# Recognition of a DUF4189 domain by a strand-rich minibinder

## The target and its site

The target is a DUF4189 domain-containing protein from Pseudomonadota; the label DUF marks a domain of unknown function. The sequence used here may be one domain of a larger protein.

Target sequence: MVGLRCSFLALLTASVLWPVTAAAQTFVCPNGPGPGEIQVGTTGGSGGIAVIPICASDGSEDSSEDADSPSDGPVWETRWGAIARGKAGGWGAVSDMLSERSAKQAALKQCETTASSRRAACKVSITYYNQCAVYVWGSSGGVSSSAVDITTASQQALALCGKTSSDCEILYSNCSYPKQLN

The site combines strand, helix and loop. Target residues G142 to A147 offer backbone groups along an exposed stretch, with I126 and T127 nearby on another strand. The helices add L160 and Q156, and the basic side chains R85, K87 and K123 give part of the surface a positive charge.

The binder is a 69-residue minibinder, rich in acidic residues.

Starting binder: GFDIESFEYEEKTNTYTLVYIDDDNDTNAMQFRFVDDEPIPLTLTDEDDDETYLLTLNPDGTYTLELIQ

Predicted starting complex, target first:
Amino acid sequence: MVGLRCSFLALLTASVLWPVTAAAQTFVCPNGPGPGEIQVGTTGGSGGIAVIPICASDGSEDSSEDADSPSDGPVWETRWGAIARGKAGGWGAVSDMLSERSAKQAALKQCETTASSRRAACKVSITYYNQCAVYVWGSSGGVSSSAVDITTASQQALALCGKTSSDCEILYSNCSYPKQLN
Amino acid sequence: GFDIESFEYEEKTNTYTLVYIDDDNDTNAMQFRFVDDEPIPLTLTDEDDDETYLLTLNPDGTYTLELIQ
């Protein structure tokens, strides 16, 4: 007597619906969309500041790599900034650097110059790119803030500083917006 | 250590703001948008303990903070 129960129907078809956005091949495309790509957004930019396109594949299998259609749109170069702080009261901040590493190094060097000791244990608080940053100081500590524009970064930093201090002061504000190369 | 104070979405600007307290008890606030729905990694260094943390920010509004050194 053989009890065979072979009623397993695995019709798991639901998974096909989703890989639209998670596998979305979006990427910064300073030259605009190339063949088989579309612009799906921008990063940076606000109130007359430079904007860097964000691109994705258009989902076409038309992989015509004979790309005779060169992108002649804007070419943008990413710009970095950093804020560094030290326990001995030093701070440093830089903008418009070509790389994160150079921004970090320059901010640390500046922090060491303003510290009460050249070995004041400066460290990088934030790095940012294609945005603005503000450094606020108050009696209860400092706030480093990055945002799309100075107004937003300043409001964030002052509000956070004001939670614990009544003497908040902006010590640095600047932007590292992308540079158009063409 | 590092204390994540908030990681919140602002619908009006379609942005997230991360606020955290660093190992020196200073506050850091960063505004951003997600690109490609790719998680954003942040490396946070605790100088006093010679430790490095990886804070991973996810486009669904979640995050993870893990010691990597």
């Amino acid at each position: 007597m053989v009890g065979l129960r072979c009623s397993f129907l695995a019709l798991l078809t639901a998974s096909v619906l989703w890989p639209v956005t998670a596998a979305a091949q979006t990427f910064v495309c300073p030259n605009g969309p190339g063949p088989g790509e579309i612009q799906v957004g921008t990063t940076g930019g606000s109130g007359g500041i430079a904007v860097i396109p964000i691109c994705a594949s258009d989902g076409s299998e038309d992989s015509s790599e004979d790309a005779d259609s060169p992108s002649d749109g804007p070419v943008w170069e990413t710009r970095w900034g950093a804020i560094a702080r030290g326990k001995a009261g030093g701070w440093g901040a830089v903008s418009d650097m070509l790389s994160e590493r150079s921004a970090k190094q320059a901010a640390l060097k500046q922090c060491e110059t303003t510290a009460s000791s050249r070995r004041a244990a400066c460290k990088v608080s934030i790095t940012y790119y294609n945005q603005c940053a503000v450094y606020v100081w108050g009696s209860s500590g400092g706030v480093s803030s990055s945002a799309v524009d100075i107004t937003t970064a300043s409001q964030q930093a002052l509000a956070l500083c004001g939670k614990t201090s009544s003497d908040c002061e902006i010590l640095y504000s600047n932007c590292s917006y992308p540079k158009q190369l063409n | 250590g590092f204390d994540i104070e908030s990681f919140e979405y602002e619908e009006k600007t379609n942005t997230y703001t991360l606020v955290y307290i660093d190992d020196d008890n200073d506050t850091n606030a960063m505004q951003f948008r997600f690109v490609d729905d790719e998680p954003i990694p942040l490396t946070l260094t605790d100088e006093d303990d010679d430790e490095t943390y990886l804070l991973t920010l996810n486009p669904d509004g979640t995050y993870t903070l893990e010691l990597i050194q």

Its strand 3 lies along the target's G142 to A147 stretch. Binder T27 and A29 pair through their backbones with target G142, S144 and S146, while binder Q31 sits against A147 and bonds to the backbone of V148. Binder D26 forms a salt bridge with target R85, and binder D24 does the same with K87 and K123. On strand 2, binder V19 rests against target L160.

All structures and rankings below are computed, taken from a prediction model's view of the interface, and no experiment has confirmed them.

## Strand 3 and the loop beyond it

The first mutant carries T27D, in the middle of binder strand 3. Its predicted affinity is essentially unchanged, and the starting design remains the running best. T27 pairs through its backbone with target G142 and S144 and touches V143 and L160. D27 keeps the S144 pairing and the V143 contact but loses the others, as the whole pose shifts. Binder E5 gains a salt bridge with target K163, which may help offset the loss.

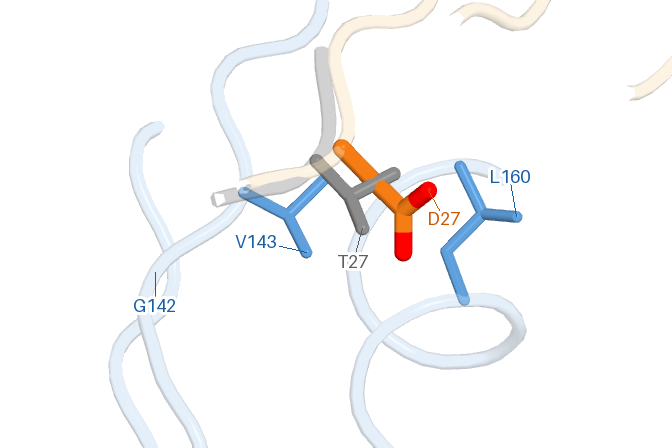
Close-up of T27D, with the old side chain in gray, the new one in orange and target residues G142, V143 and L160 in blue. Each close-up shows one of several predicted models, with close polar atoms joined by dashes; some don't hold up in repeat predictions, and the text doesn't count them.

The next mutant combines M30R, on strand 3, with R33F, in the loop just after it. Predicted binding is improved, and this double mutant becomes the running best. M30 makes only light contact with target T127 and S146, whereas R30 lies against I126 and its side chain bonds to the backbone of T127. R33 has no lasting contact; F33 meets target P53. A polar, charged tip and an aromatic ring plausibly suit these two places, but the mutations come together and their shares cannot be separated.

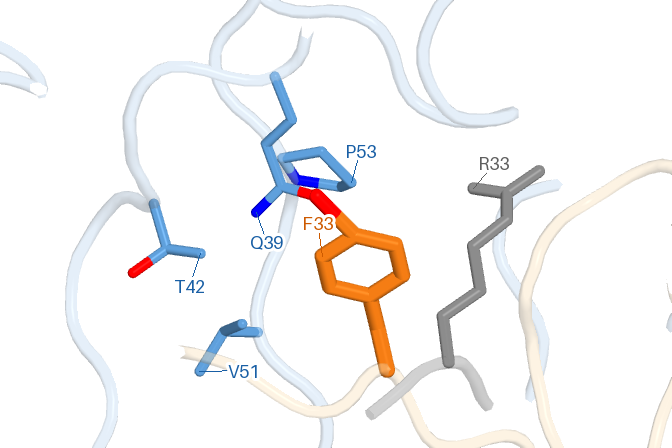
Close-up of R33F near target residues Q39, T42, V51 and P53.

## Strand 2 and the charged edge of strand 3

V19N on binder strand 2 and D26E on strand 3 are tried together. The pair ranks far lower than the running best and is not kept. Before the change, V19 rests against target L160, while D26 holds R85 in a salt bridge and bonds to the backbone of G142. The model finds no reliable placement for the new mutant, so its contacts cannot be read. Putting polar asparagine against a greasy leucine is one likely cost; glutamate keeps the charge but is longer, and its own effect remains unknown.

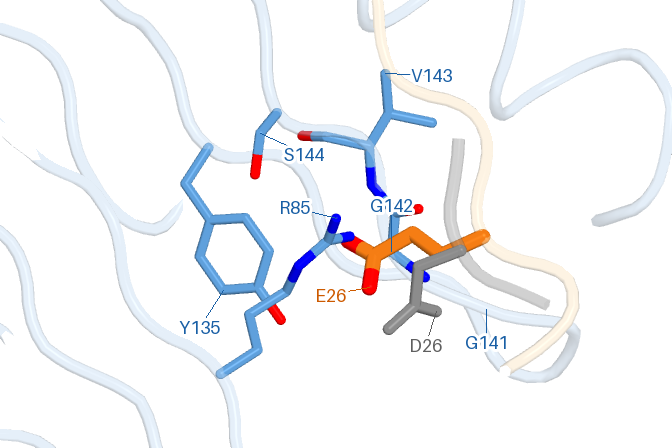
Close-up of D26E, laid onto the earlier design's pose, with target residues R85, Y135, G141, G142, V143 and S144.

R30S changes a single residue on binder strand 3. It is expected to reduce affinity severely, so R30 stays. In the running best, R30 covers target I126 and reaches the backbone of T127. With serine, the predicted pose is no longer dependable. Serine is much shorter and uncharged, so it probably cannot replace what arginine does here.

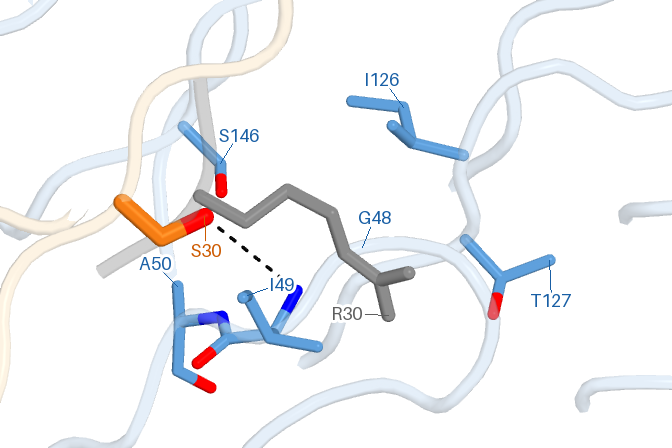
Close-up of R30S, with target residues G48, I49, A50, I126, T127 and S146.

The following mutant joins D24P, in the loop before strand 3, to A29E, within the strand. Predicted affinity falls steeply, and the running best stands. D24 supplies a salt bridge to target K123; A29 pairs with S144 and S146 and lies against S145. No trustworthy pose emerges for the mutant. Proline removes the negative charge facing the lysine, and glutamate places a large charged side chain where a small one sat. Either could contribute, and the result does not say which matters more.

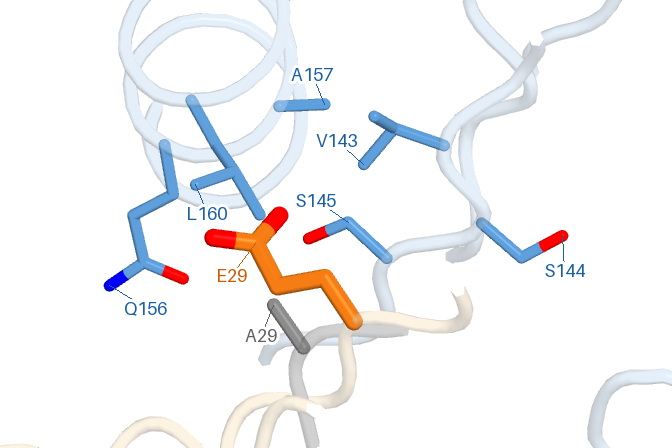
Close-up of A29E, with target residues V143, S144, S145, Q156, A157 and L160.

## Outer loops and the middle of strand 3

T13D and F33P alter two binder loops at once. This mutant ranks far below the running best and is set aside. T13 has only a slight contact with target N31, and D13 has none that lasts. F33 loses its contact with target P53 when it becomes proline, which has no aromatic ring. The pose also moves: binder R30 leaves I126, Q31 leaves V148, and D48 trades its salt bridge with K87 for contact with K123. The loss of the ring may matter, but T13D cannot be excluded as a cause.

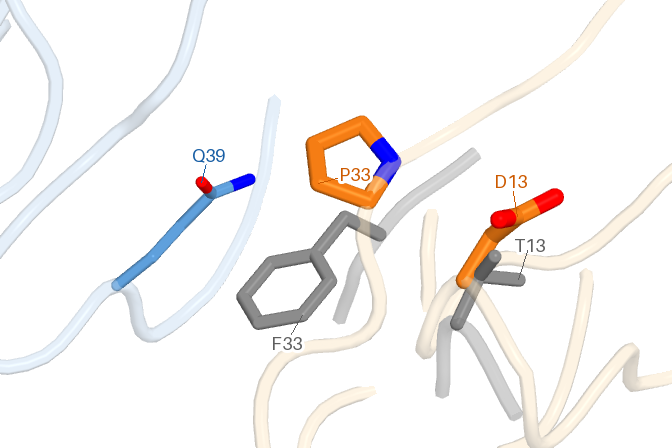
Close-up of F33P and T13D, with the old binder laid onto the new pose and target residue Q39 drawn.

E10K, on binder strand 1, is paired with T27I on strand 3. Predicted binding is unchanged, and the mutant is not carried forward. Position 10 has no lasting target contact with either residue. I27 keeps everything T27 had: backbone pairing with target G142 and S144, and contact with V143 and L160. Because that pairing belongs to the backbone, it can plausibly survive a change of side chain.

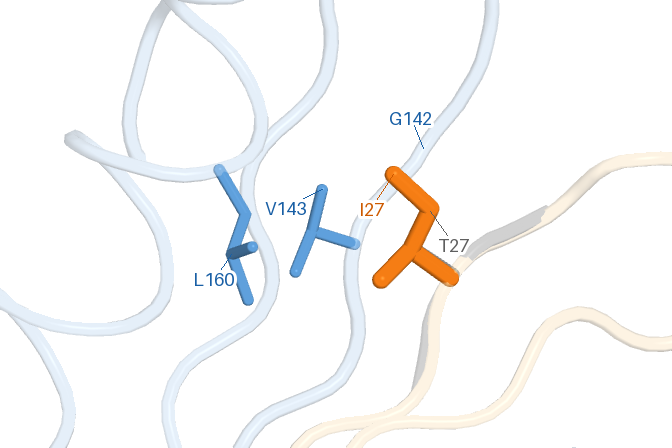
Close-up of T27I, with target residues G142, V143 and L160.

R30N and Q31S sit side by side on binder strand 3. Together they are expected to reduce affinity by a large margin, and both are dropped. N30 bonds to target S146 but gives up I126 and the backbone of T127. S31 keeps its pairing with S146 and its contact with A147, and adds hydrogen bonds to Q131 and Q156, yet it loses V148 altogether. Both new side chains are shorter, so lost reach is a reasonable inference, though the two effects are mixed.

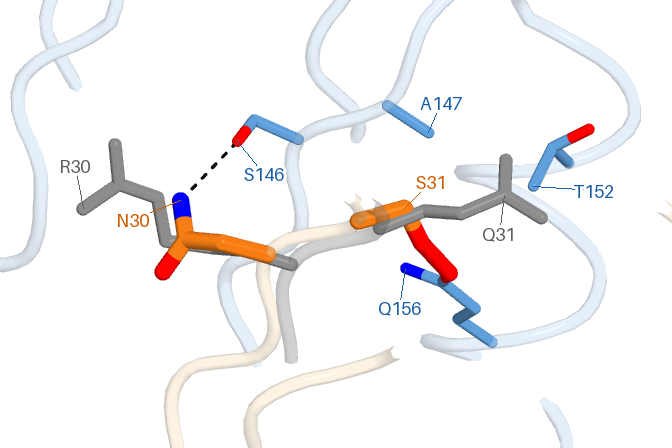
Close-up of Q31S and R30N, with the old binder laid onto the new pose and target residues S146, A147, T152 and Q156.

## The lysine-facing loop and the core of strand 3

E47D shortens an acidic side chain in the loop after binder strand 4. The mutant ranks lower, and E47 is retained. E47 lies along target K123; D47 has no lasting contact with the target. The charge is the same, so the shorter reach of aspartate is the likely difference.

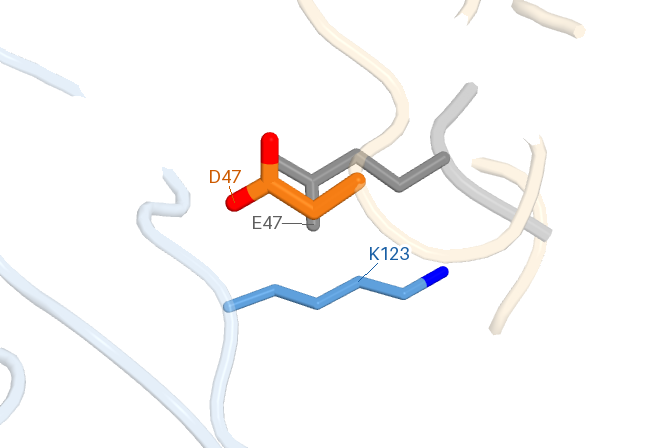
Close-up of E47D, with target residue K123.

Q31Y puts a large aromatic residue on binder strand 3. Predicted affinity falls drastically, and the running best is unaltered. Q31 pairs with target S146, touches A147 and V148, and uses its side chain to bond to the backbone of V148. The model cannot settle on a pose for the tyrosine version. The added bulk may be hard to fit at this position.

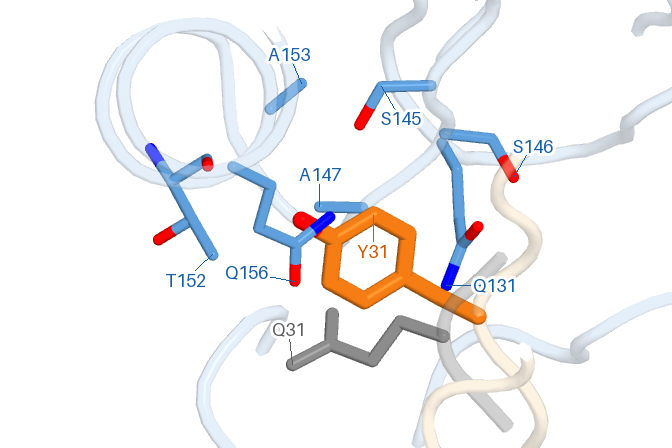
Close-up of Q31Y, laid onto the earlier design's pose, with target residues Q131, S145, S146, A147, T152, A153 and Q156.

N28A trims another strand 3 side chain. Predicted binding is improved, and the mutant becomes the running best. N28 bonds to target R85 and rests against I126, while A28 has only faint contact with I126 and S144. Elsewhere, binder T27 loses L160 and binder D22 gains a salt bridge with K123. That new charge pairing may contribute, but the contacts at position 28 itself do not explain the gain.

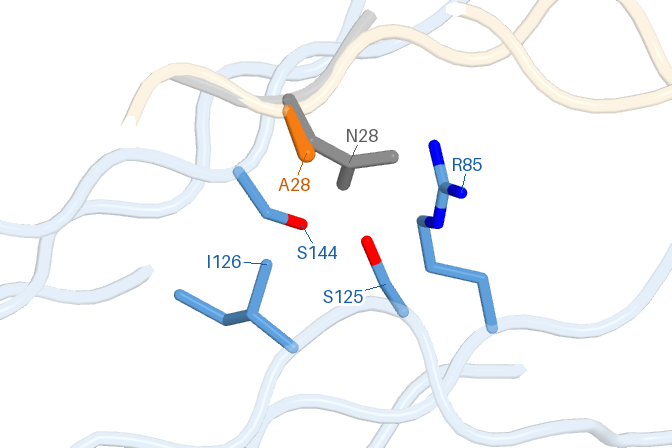
Close-up of N28A, with target residues R85, S125, I126 and S144.

A29T adds a modest amount of bulk at the neighboring position. It ranks far lower, so A29 remains. T29 preserves the backbone pairing with target S144 and S146, and touches S145, Q156 and L160, but the backbone hydrogen bond to S145 disappears. Binder R30 even gains a bond to S146. More contacts, then, do not bring a better prediction; the larger side chain may crowd a tight spot.

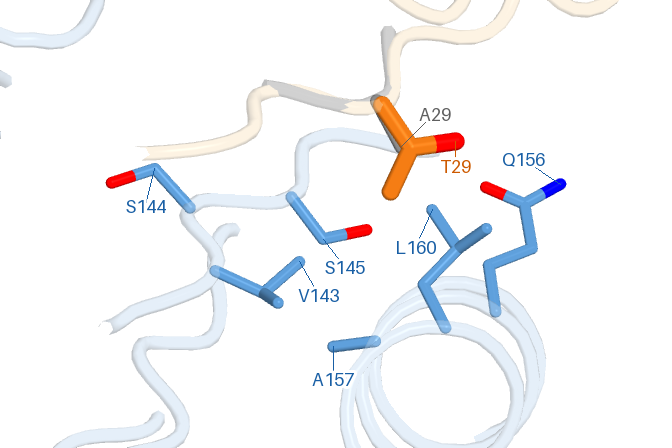
Close-up of A29T, with target residues V143, S144, S145, Q156, A157 and L160.

## Strand 4 and the far strands

P41F lies on binder strand 4. Predicted affinity falls, and the mutation is not kept. P41 sits against target G47, and F41 makes no lasting contact in its place. The bulkier ring apparently does not fit against that glycine as proline does.

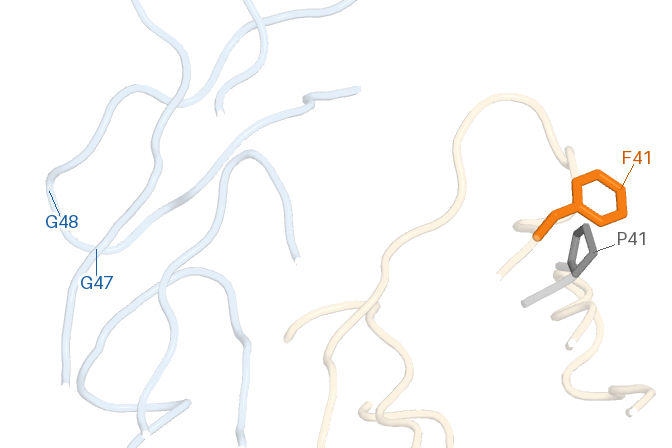
Close-up of P41F, with target residues G47 and G48.

D3T, on strand 1, and T15S, on strand 2, are both away from the interface. The double mutant ranks higher and becomes the running best. Neither position has a lasting target contact before or after. Binder D46 does gain a salt bridge with target K123, but nothing shows how the distant mutations would cause it, and the improvement is otherwise unexplained.

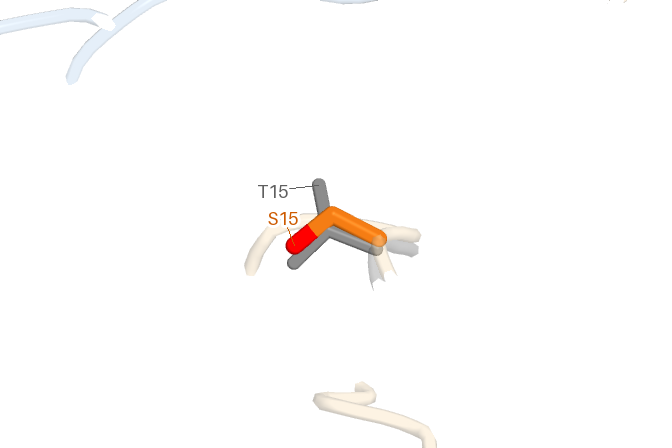
Close-up of T15S, with the old binder laid onto the new pose and no target residue near enough to be drawn.

Y20K, on strand 2, comes with D46H, on strand 4. The combination is expected to cut affinity heavily, and neither mutation is adopted. Y20 lightly touches target S125 and I126; K20 reaches only S125. H46 replaces a salt bridge with K123 by a glancing contact. As the pose shifts, binder R30 loses I126 and T127, and A29 loses its bond to S145, while new hydrogen bonds link T17 to Q156 and D26 to S125. Losing a negative charge opposite a lysine is a plausible part of the cost.

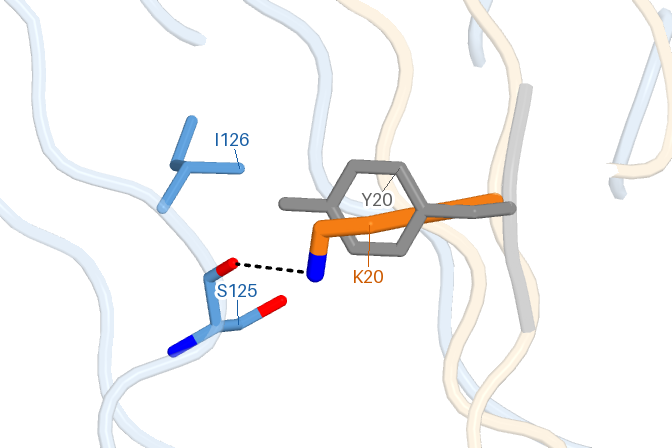
Close-up of Y20K, with target residues S125 and I126.

## The strand 3 backbone and the periphery

A29N and Q31E change two strand 3 positions together. Predicted affinity drops sharply, and the running best holds. Both residues lose their lasting contacts, including the backbone pairing with target S144 and S146. The pose shifts, and the salt bridges from binder D24 to K87 and from D46 to K123 vanish, as does E47's contact with K123. Added size at 29 and added charge at 31 may both be unwelcome, but this mutant cannot divide the blame.

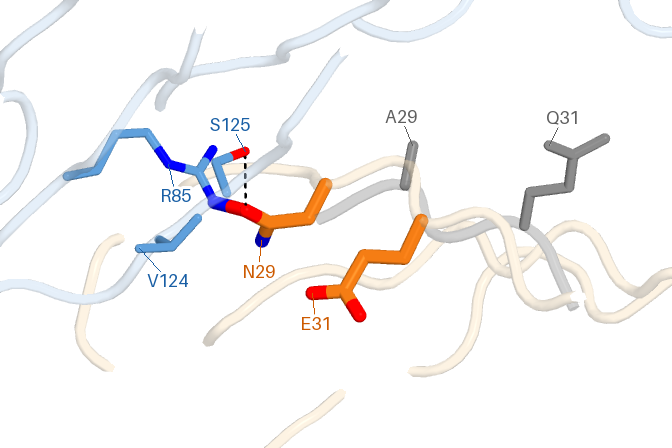
Close-up of Q31E and A29N, with the old binder laid onto the new pose and target residues R85, V124 and S125.

N25L, at the start of strand 3, is combined with D46N on strand 4. The mutant ranks lower and is not carried forward. N25 uses its side chain to bond to the backbone of target S140; L25 lies against R85 instead. N46 keeps only a slight contact with K123 in place of the salt bridge, and binder T27 loses V143. Both mutations swap a polar or charged partner for one less suited to the same contact, a likely but shared cause.

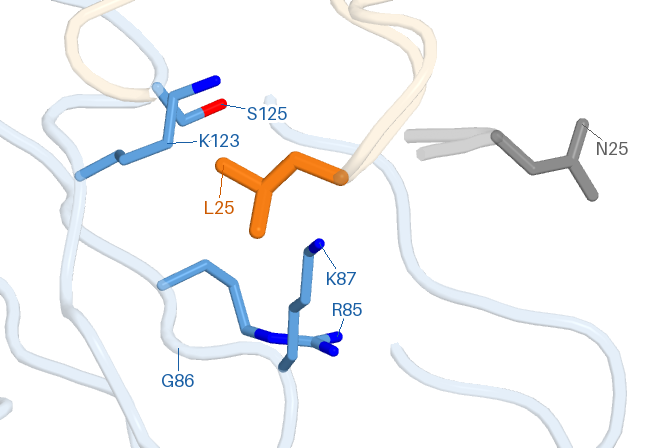
Close-up of N25L, with the old binder laid onto the new pose and target residues R85, G86, K87, K123 and S125.

E38D shortens an acidic residue in a binder loop. Predicted binding is unchanged, and E38 stays. Neither version has a lasting target contact, which fits the flat result, although binder T17 gains a hydrogen bond to target Q156.

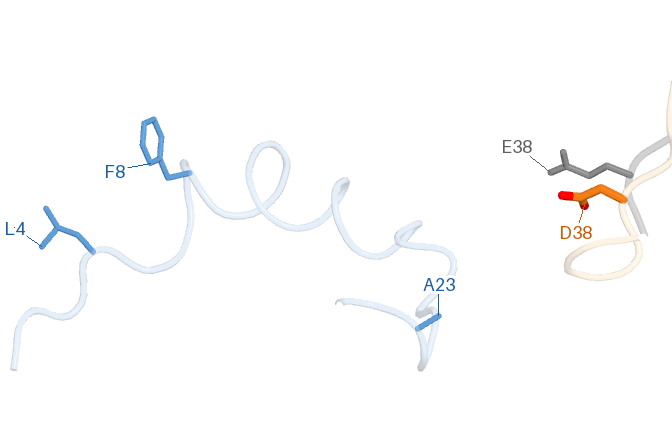
Close-up of E38D, with target residues L4, F8 and A23.

## The finished binder

The overall best is the mutant that introduced D3T and T15S. It also carries M30R, R33F and N28A, and it ranks far higher than the starting design in the predictions.

Final binder: GFTIESFEYEEKTNSYTLVYIDDDNDTAARQFFFVDDEPIPLTLTDEDDDETYLLTLNPDGTYTLELIQ

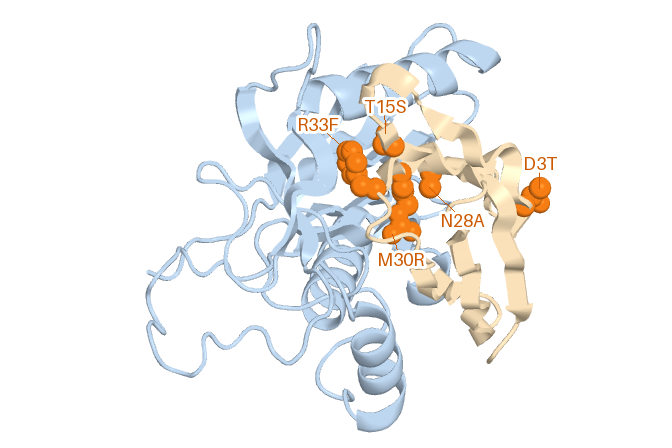
The whole final complex, with the target in pale blue, the binder in pale orange and the side chains that differ from the start as orange spheres.

## What this target wants from a binder

The predictions favor a binder whose strand 3 pairs closely with target residues G142 to S146. Position 29 should stay small: threonine alone is strongly disfavored, and glutamate and asparagine also fail, though each alongside another mutation. Position 31 favors glutamine, which reaches the backbone of V148. Tyrosine alone is strongly disfavored there, and serine and glutamate fare no better in combinations. Position 27 is more forgiving, since aspartate and isoleucine both leave the prediction about level.

At position 30, a long, positively charged arginine suits I126 and the backbone of T127, and serine is a poor substitute. Alanine is preferred to asparagine at 28, for reasons the contacts leave open. An aromatic residue at 33 appears useful, but it was never tested alone.

Around this strand, the target's basic residues call for acidic partners. Binder D22, D24, D46, E47 and D48 face K87 or K123, and D26 faces R85. Length matters as well as charge, as E47D suggests. Mutants that neutralize D24 or D46 all rank lower, always with a second mutation present. V19 against L160 and N25 at the backbone of S140 are also worth keeping, with the same caution.

The main things to avoid are bulk at 29, tyrosine at 31, a short side chain at 30 and phenylalanine in place of P41. Positions without target contact deserve an open mind: E38D changes nothing, yet D3T with T15S improves the prediction.